UPF0342 protein HMPREF9703_00954 presents a chemically mixed site: a largely helical surface on which flexible glutamines and acidic glutamates lie beside hydrophobic phenylalanines and isoleucines. A binder has to cover the nonpolar parts while compensating the polar groups for any water they lose.

Target sequence: MSVNIYDAANQLERDLRKTDQYKKLEEAFETLQKDDEAKALFDQFRLTQQTLQQKQMTGQEIGEDEAKQAQELSQKVGNNDVLSELIQAEQELGQMIEEINQIALKPIQELYQANQPKQPDLSVVPDEAENSEDN

Starting antibody Fv: VH: EVQLVQSGAEVKKPGESLKISCKGSGYINTYDQIGWVRQMPGKGLEWMGIIGLENGRTRYSPSFQGQVTISADKSITTAYLQWSSLKASDTAMYYCAREPVSKRGVLEYWGQGTLVTVSS VL: DIVMTQTPLSSPVTLGQPASISCRSSQSLLGPLGFSDLSWLQQRPGQPPRLLIYKALWRASGVPDRFSGSGAGTDFTLKISRVEAEDVGVYYCMQSYESPWTFGGGTKVEIK

This is the structural model for those sequences.
């Protein structure tokens, strides 16, 4: 008798929305929406980080003034109470997601562990005879 | 405040078993994790794996899967790193480090290290 | 596995002068909120590693303000504005974007 795994996956999605972690993140975004200053700061921060990554990927230079402004913005984000709560809520939800992922991967990891080729005995003995050491 | 105190240095022979410990003091959140990091003599750092103190769930680096066992006893806020049969290549410094739930992916506090020497 | 590449391997610096250490990841470490899962660690001679910078950008508690982190996504920099004698050691970047977490090869900072 086969199992429809996607029924379980769809139930997980519904249950995830009901967790305290998800609700905390949802509330943190709600608080952000009501704080125009924090929202503007956050939007500017995300755009700046995306721009910096894009410049790095395309080889464009980041000017000294641009780098200083990005640093100052980052410090303001880290010191903003509304954004700090948002960051913490995302981190807590992220940890729960990682734990769920580990549960889902466990039977697969067990199969590969049971069928792992034996690690070859290390031909390089990690002792004093290694790197043609000068004395 | 928050301290991780590791068990003392060990001198062992190949084939012997070993269990070293990492005990936390101060406030430790139920969802905090303890990671283990190896540093072979004169080499860099290698992440071995991590364990959640509350749920005992582990993640291992593939290089260490099946080579060591990471475990925890939440009643005494202690994580363990364990070998069933040591090899000379296990000679290294072993650090534990705490990942607070409020800083996902961050090894914020480090133990002093446990030197393990495996030689005939 | 995400490969972390550090340059330079060794950074001899005159006391009081700046130092700059680079770390590049084989894929983006940028999360959905705009933070990169990149830490900088300092290991002084004979000591355990110590967290300096987390999320690429922020100093850990007790870290002097001469240390700063920058970068996003794949390219990251640790700067020491004025190197002091106690800054001698090996510096590592570490990604925690995905398991297994991986370290750069280290950069030795020394006074010349």
């Amino acid at each position: 008798m086969s199992v429809n795994i996607y029924d379980a996956a769809n139930q997980l999605e519904r249950d995830l929305r009901k967790t305290d972690q998800y609700k905390k993140l949802e509330e943190a975004f709600e608080t952000l929406q009501k704080d125009d200053e924090a929202k503007a700061l956050f939007d500017q921060f995300r755009l700046t980080q995306q721009t910096l990554q894009q410049k790095q990927m395309t080889g464009q230079e980041i000017g000294e003034d641009e780098a200083k402004q990005a640093q100052e913005l980052s410090q303001k984000v880290g010191n903003n109470d509304v954004l700090s709560e948002l960051i913490q809520a995302e981190q807590e939800l992220g940890q729960m997601i990682e734990e769920i992922n580990q549960i889902a991967l466990k039977p697969i990891q067990e199969l590969y562990q049971a069928n792992q080729p034996k690690q070859p005995d290390l031909s390089v003995v990690p002792d004093e005879a290694e790197n043609s050491e000068d004395n | 405040e928050v301290q991780l105190v590791q068990s003392g240095a060990e001198v062992k022979k190949p084939g012997e078993s070993l269990k070293i410990s990492c005990k936390g003091s101060g406030y430790i959140n139920t969802y905090d994790q303890i990671g283990w990091v190896r540093q072979m003599p004169g080499k860099g750092l290698e992440w071995m794996g991590i364990i959640g103190l509350e749920n005992g769930r582990t993640r291992y680096s593939p290089s260490f899967q099946g080579q060591v066992t990471i475990s925890a006893d939440k009643s005494i806020t202690t994580a363990y790193l364990q070998w069933s049969s040591l090899k000379a290549s296990d000679t290294a410094m072993y650090y534990c480090a705490r990942e607070p739930v409020s800083k996902r992916g961050v090894l914020e506090y480090w133990g002093q290290g446990t030197l393990v020497t495996v030689s005939s | 596995d995400i490969v972390m590449t550090q340059t330079p391997l060794s950074s001899p610096v005159t006391l009081g002068q700046p130092a700059s250490i680079s770390c590049r990841s084989s894929q983006s470490l940028l999360g959905p909120l705009g933070f990169s899962d990149l830490s900088w660690l300092q290991q002084r001679p004979g000591q355990p590693p110590r967290l300096l910078i987390y999320k690429a950008l922020w100093r850990a508690s007790g870290v002097p303000d001469r240390f700063s982190g920058s970068g996003a996504g794949t390219d990251f920099t640790l700067k020491i504005s004025r190197v002091e004698a106690e800054d001698v050691g090996v510096y590592y970047c570490m990604q925690s974007y995905e398991s297994p977490w991986t370290f750069g090869g280290g950069t030795k900072v020394e006074i010349k």

All structures and binding effects described here are computed predictions, not experimental measurements. Binder residues are labelled heavy or light, and numbering runs sequentially along each chain instead of following an antibody scheme. Each trial is made from, and compared with, the best design so far, called the reference.

## Trial 1: light L30M

Light L30, in CDR-L1, rests against target Q53. The L30M variant is predicted to outperform the starting design in binding and becomes the reference. Methionine keeps that contact and also reaches target Q49. Its longer, unbranched side chain probably lies more easily along the two glutamines, which sit about one helical turn apart.

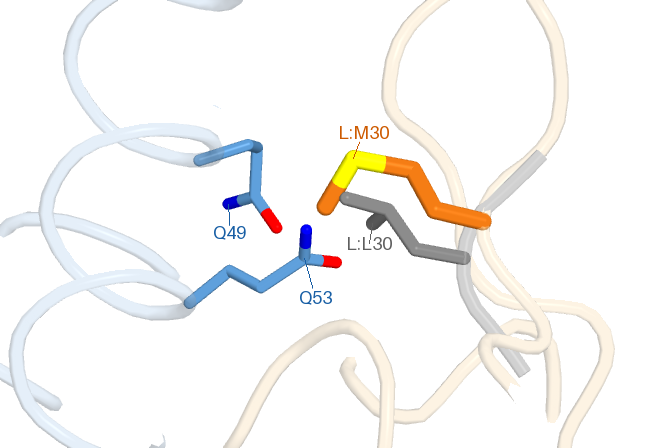
Light L30M beside target Q49 and Q53, with the old side chain in gray, the new one in orange and target residues in blue. These views use one predicted model apiece and draw its polar contacts as dashes; a bond that most other predictions lack is treated as absent in the text.

## Trial 2: light G34L

Light G34, in CDR-L1, only grazes target F45 and Q49. Following G34L, the target is expected to be bound far worse than by the reference, so glycine stays. The variant has no reliable modelled pose from which to read contacts. There may be no room for a leucine here, or the loop may need a backbone shape that glycine adopts most readily.

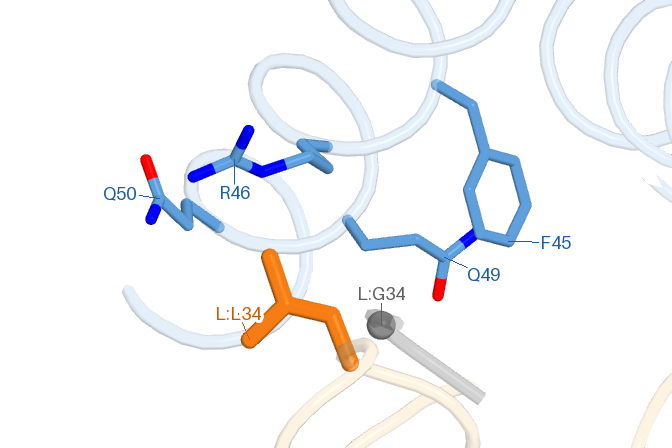
Light G34L with target F45, R46, Q49 and Q50.

## Trial 3: light L33D + light F35M

These CDR-L1 positions cover a mostly hydrophobic patch: light L33 contacts target F42, L86, I87 and E90, while light F35 contacts target F45, V77 and I87. The pair is flagged for a possible large loss of predicted affinity and is dropped. Its placement on the target is uncertain. Putting aspartate among nonpolar side chains and next to a glutamate is a plausible cost, but the effects of the two mutations cannot be separated.

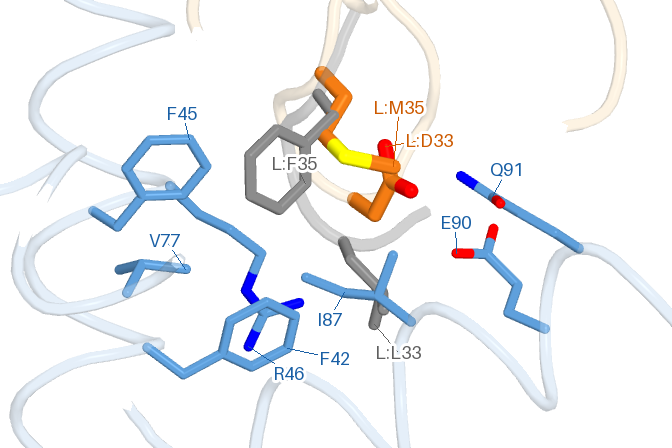
Light L33D + light F35M with target F42, F45, R46, V77, I87, E90 and Q91.

## Trial 4: light P32Y + light F35W

In CDR-L1, light P32 makes a backbone hydrogen bond to target R46 and leans on target E90, while light F35 sits against target F45, V77 and I87. In predicted binding, the P32Y + F35W variant underperforms the reference by a wide margin, and neither mutation is kept. No dependable complex emerges. Losing proline could loosen the loop, and two larger aromatics could crowd the interface, though either mutation might account for the loss alone.

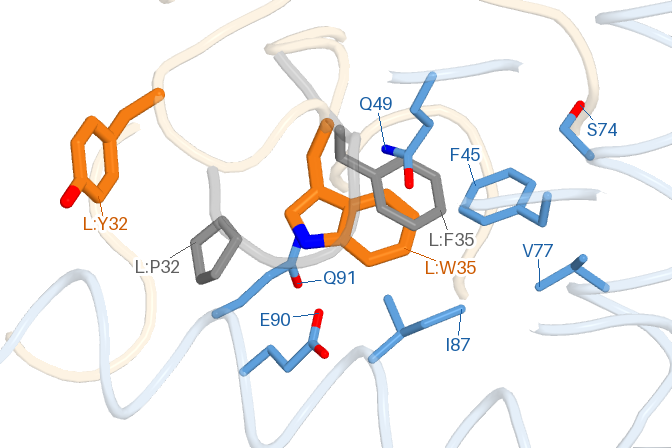
Light P32Y + light F35W with target F45, Q49, S74, V77, I87, E90 and Q91.

## Trial 5: heavy R57V

Heavy R57, in CDR-H2, makes only marginal contact with target E99 and I103 in the reference. Following R57V, the target is predicted to be bound better, and the mutation is carried forward. Valine settles against both residues, suggesting that a compact hydrophobic group fits here better than a long, charged one.

Neighbouring contacts may contribute too. Heavy Q33 gains contact with target Q95, heavy N55 hydrogen-bonds to target E99, and heavy R59 lies against target E98. Light F35 meanwhile loses touch with target V77.

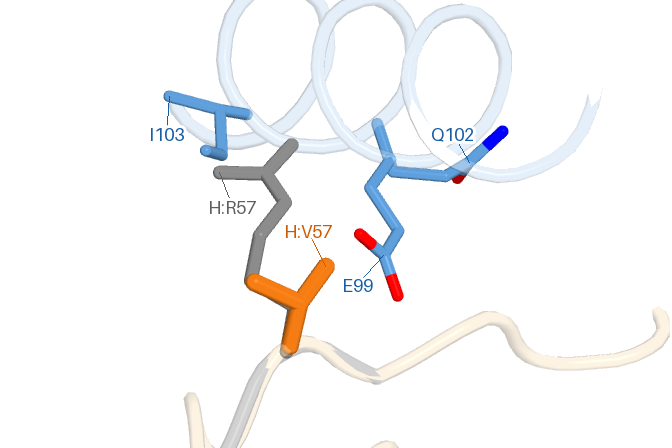
Heavy R57V with target E99, Q102 and I103, the old binder superimposed on the new pose.

## Trial 6: heavy V101I

Heavy V101, in CDR-H3, brushes target E92 and Q95. V101I is flagged as possibly neutral for predicted affinity, and the reference keeps valine. Isoleucine makes fuller contact with both residues, but the salt bridge between heavy R104 and target E98 disappears. The two changes may offset each other.

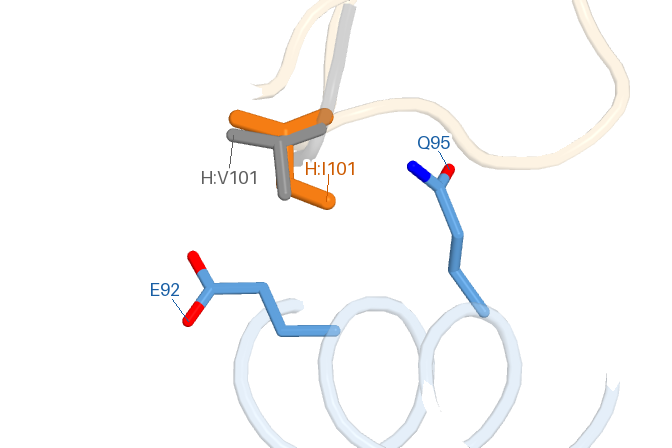
Heavy V101I with target E92 and Q95.

## Trial 7: heavy R104F

Heavy R104, in CDR-H3, stretches along target Q91, G94 and Q95. It makes a backbone hydrogen bond to target Q91, a hydrogen bond to the backbone of target G94 and a salt bridge with target E98. The R104F variant's modelled binding falls far below that of the reference, so arginine remains. The complex cannot be placed with confidence. A rigid, uncharged ring can replace neither the side-chain hydrogen bond nor the salt bridge, and probably fits this polar stretch poorly.

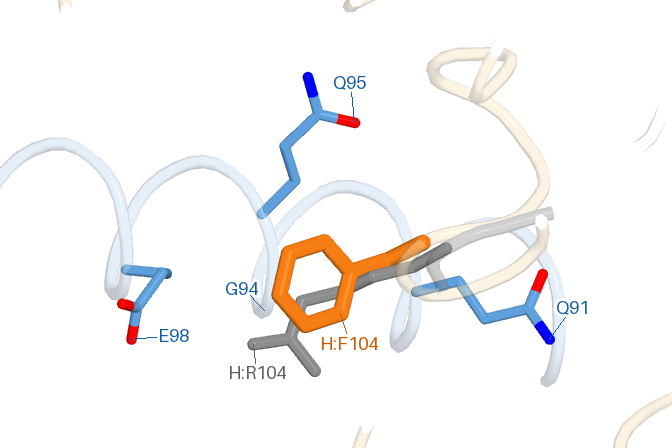
Heavy R104F with target Q91, G94, Q95 and E98.

## Trial 8: heavy R104K

Lysine now replaces the same arginine, which spans target Q91, G94 and Q95 and pairs with target E98. Following R104K, the target is expected to be bound about as well as by the reference, which stays unchanged.

Lysine preserves the packing, the backbone hydrogen bond to target Q91 and the salt bridge, and also rests on target E98. It lacks the hydrogen bond to target G94. Elsewhere, light L57 gains a backbone hydrogen bond to target Q75, and heavy R59 loses its packing against target E98. A long, flexible, positive side chain seems to matter more than arginine's particular head group.

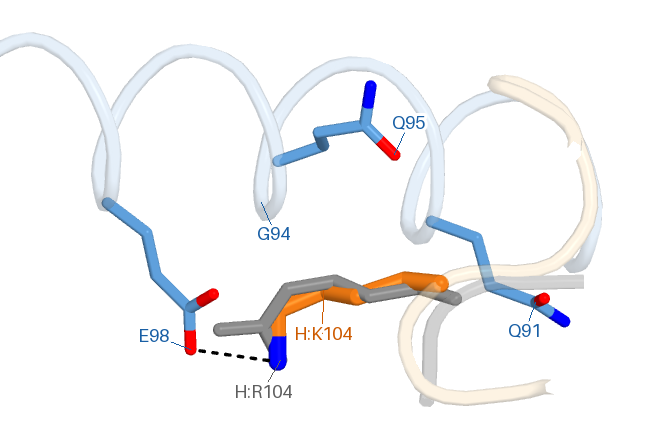
Heavy R104K with target Q91, G94, Q95 and E98.

## Trial 9: heavy V57G

Heavy V57 holds CDR-H2's contact with target I103 and also touches target E99. V57G is flagged for a possible loss of predicted affinity, and valine is retained. Glycine merely skims target Q102. Light F35 regains target V77, but heavy S102 loses its packing against target Q88, as does heavy R104 against target Q91. Removing the side chain likely leaves useful surface uncovered, which suggests that valine offers more than relief from arginine's bulk.

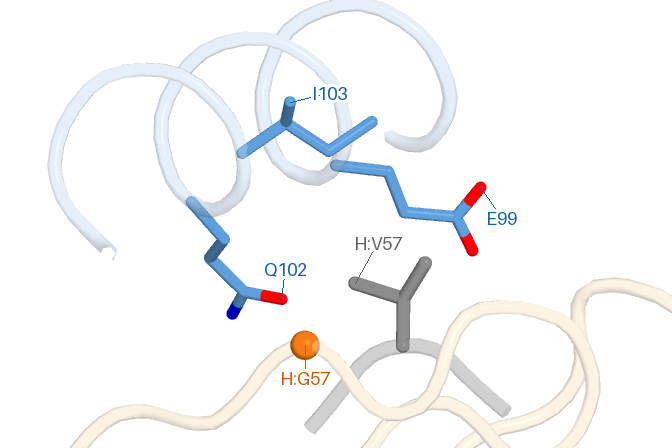
Heavy V57G with target E99, Q102 and I103.

## Trial 10: light F35L

Light F35, in CDR-L1, lies against target F45 and I87. The F35L variant outperforms the reference in computed binding and takes its place. Leucine keeps both partners, while heavy V101 gains contact with target E92 and the framework residue light A72 with target Q49. The local contacts alone do not explain the gain, but a smaller hydrophobic side chain may let the Fv seat more closely. An aromatic ring appears unnecessary here.

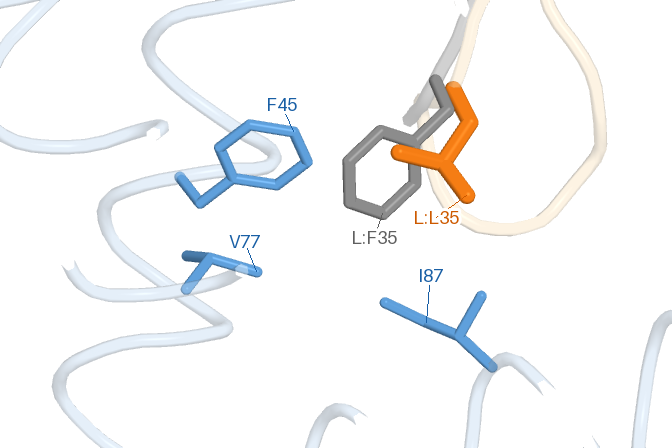
Light F35L with target F45, V77 and I87.

## Trial 11: heavy G52S

Heavy G52, in CDR-H2, is just within reach of target E99. Following G52S, the target is predicted to be bound about as well as by the reference, and glycine stays. Serine adds a hydrogen bond to target E99, and light L57 adds a backbone hydrogen bond to target Q75. These bonds may do little more than repay the cost of taking polar groups out of water.

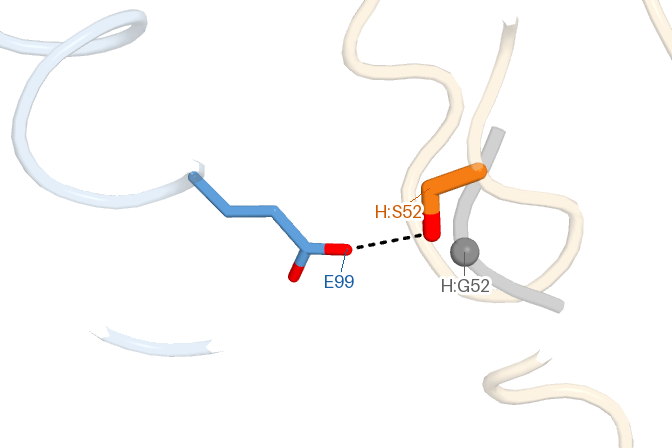
Heavy G52S with target E99.

## Trial 12: heavy V57E + light S28F

Heavy V57, in CDR-H2, now contacts target E99, Q102 and I103, while light S28, in CDR-L1, hydrogen-bonds to target Q53. The pair is flagged for a possible drop in predicted affinity and is not carried forward.

The binder adopts a different pose. Heavy E57 has only a glancing contact with target Q109, and light F28 trades the hydrogen bond for packing against target L52, Q53 and Q56. Repulsion between the new glutamate and target E99 is plausible, but with two mutations and a shifted pose the cause remains open.

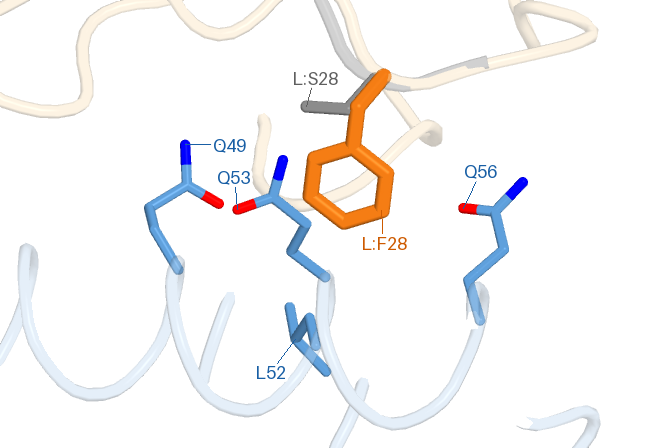
Light S28F with target Q49, L52, Q53 and Q56, the old binder superimposed on the new pose.

## Trial 13: heavy R104T

In the current reference, heavy R104 runs along target Q91, G94 and Q95, with a backbone hydrogen bond to the first of these. The R104T variant is predicted to underperform the reference in binding, so arginine is kept.

Threonine hydrogen-bonds to the backbone of target Q91 and touches target Q91 and Q95, but no longer G94. Also lost are the packing of heavy V57 against target Q102 and of light A72 against target Q49, and the hydrogen bond from light K55 to target Q91. Shorter reach is a likely cause. Charge may matter as well, although this reference does not show arginine's salt bridge to target E98.

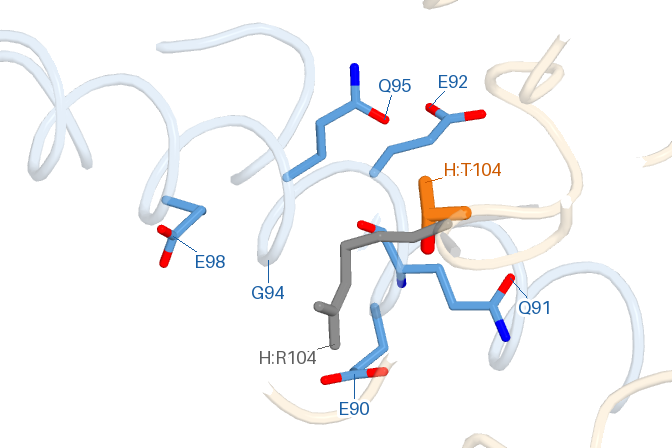
Heavy R104T with target E90, Q91, E92, G94, Q95 and E98.

## Trial 14: heavy Q33T + heavy N55H

Heavy Q33, in CDR-H1, rests on target Q95, and heavy N55, in CDR-H2, hydrogen-bonds to target E99. Following Q33T + N55H, the target is expected to be bound better than by the reference, and both mutations are kept. Threonine forms a hydrogen bond to target Q95 and histidine maintains the one to target E99, while heavy Y31 gives up its backbone hydrogen bond to target Q95. The rearranged bonds may have better geometry, but neither mutation can be credited separately.

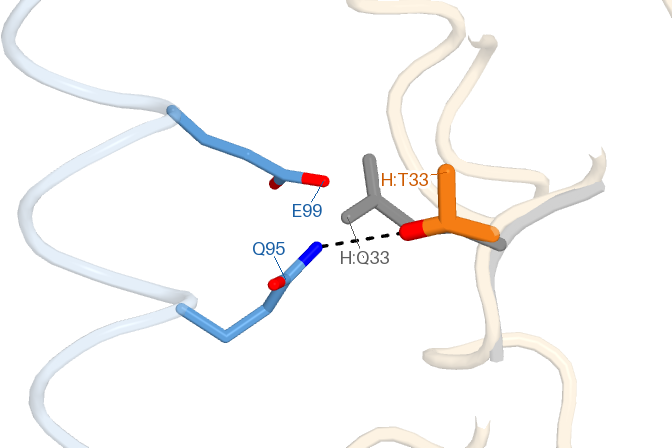
Heavy Q33T with target Q95 and E99.

## The resulting design

The best design overall combines light L30M + light F35L + heavy Q33T + heavy N55H + heavy R57V. It is predicted to bind far better than the starting design, and its interface is modelled with confidence.

Final sequence: VH: EVQLVQSGAEVKKPGESLKISCKGSGYINTYDTIGWVRQMPGKGLEWMGIIGLEHGVTRYSPSFQGQVTISADKSITTAYLQWSSLKASDTAMYYCAREPVSKRGVLEYWGQGTLVTVSS VL: DIVMTQTPLSSPVTLGQPASISCRSSQSLMGPLGLSDLSWLQQRPGQPPRLLIYKALWRASGVPDRFSGSGAGTDFTLKISRVEAEDVGVYYCMQSYESPWTFGGGTKVEIK

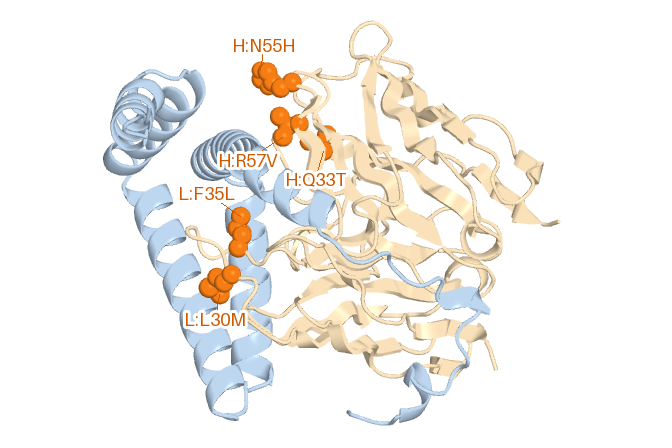
The whole final complex, with the target in pale blue, the binder in pale orange and the side chains that differ from the start as orange spheres.

## What the target asks of a binder

On the light chain, the predictions favor medium-sized hydrophobic side chains. Light L33 and L35 cover target F42, F45 and I87, and flexible light M30 spans target Q49 and Q53. Light L57 and W58 extend the coverage over target F45, S74, V77 and G78, while light framework residues A72, T74 and D75 make backbone hydrogen bonds to target Q56. These five supporting positions are untested by mutation.

On the heavy chain, the predictions favor a long, positive residue at position 104, either arginine or lysine, within reach of target E98, which also pairs with heavy R59. Heavy position 57 suits a compact nonpolar residue against target I103. Hydrogen-bonding side chains at heavy 33 and 55 meet target Q95 and E99, with threonine and histidine favored as a pair.

The predictions argue against leucine in place of light G34, glycine at heavy 57, and phenylalanine or threonine at heavy 104. Acidic residues at light 33 or heavy 57 and larger aromatics in CDR-L1 are also suspect, though that evidence comes only from paired mutations. An extra contact or hydrogen bond does not by itself improve predicted binding, so each mutation is best judged by its effect on the whole interface.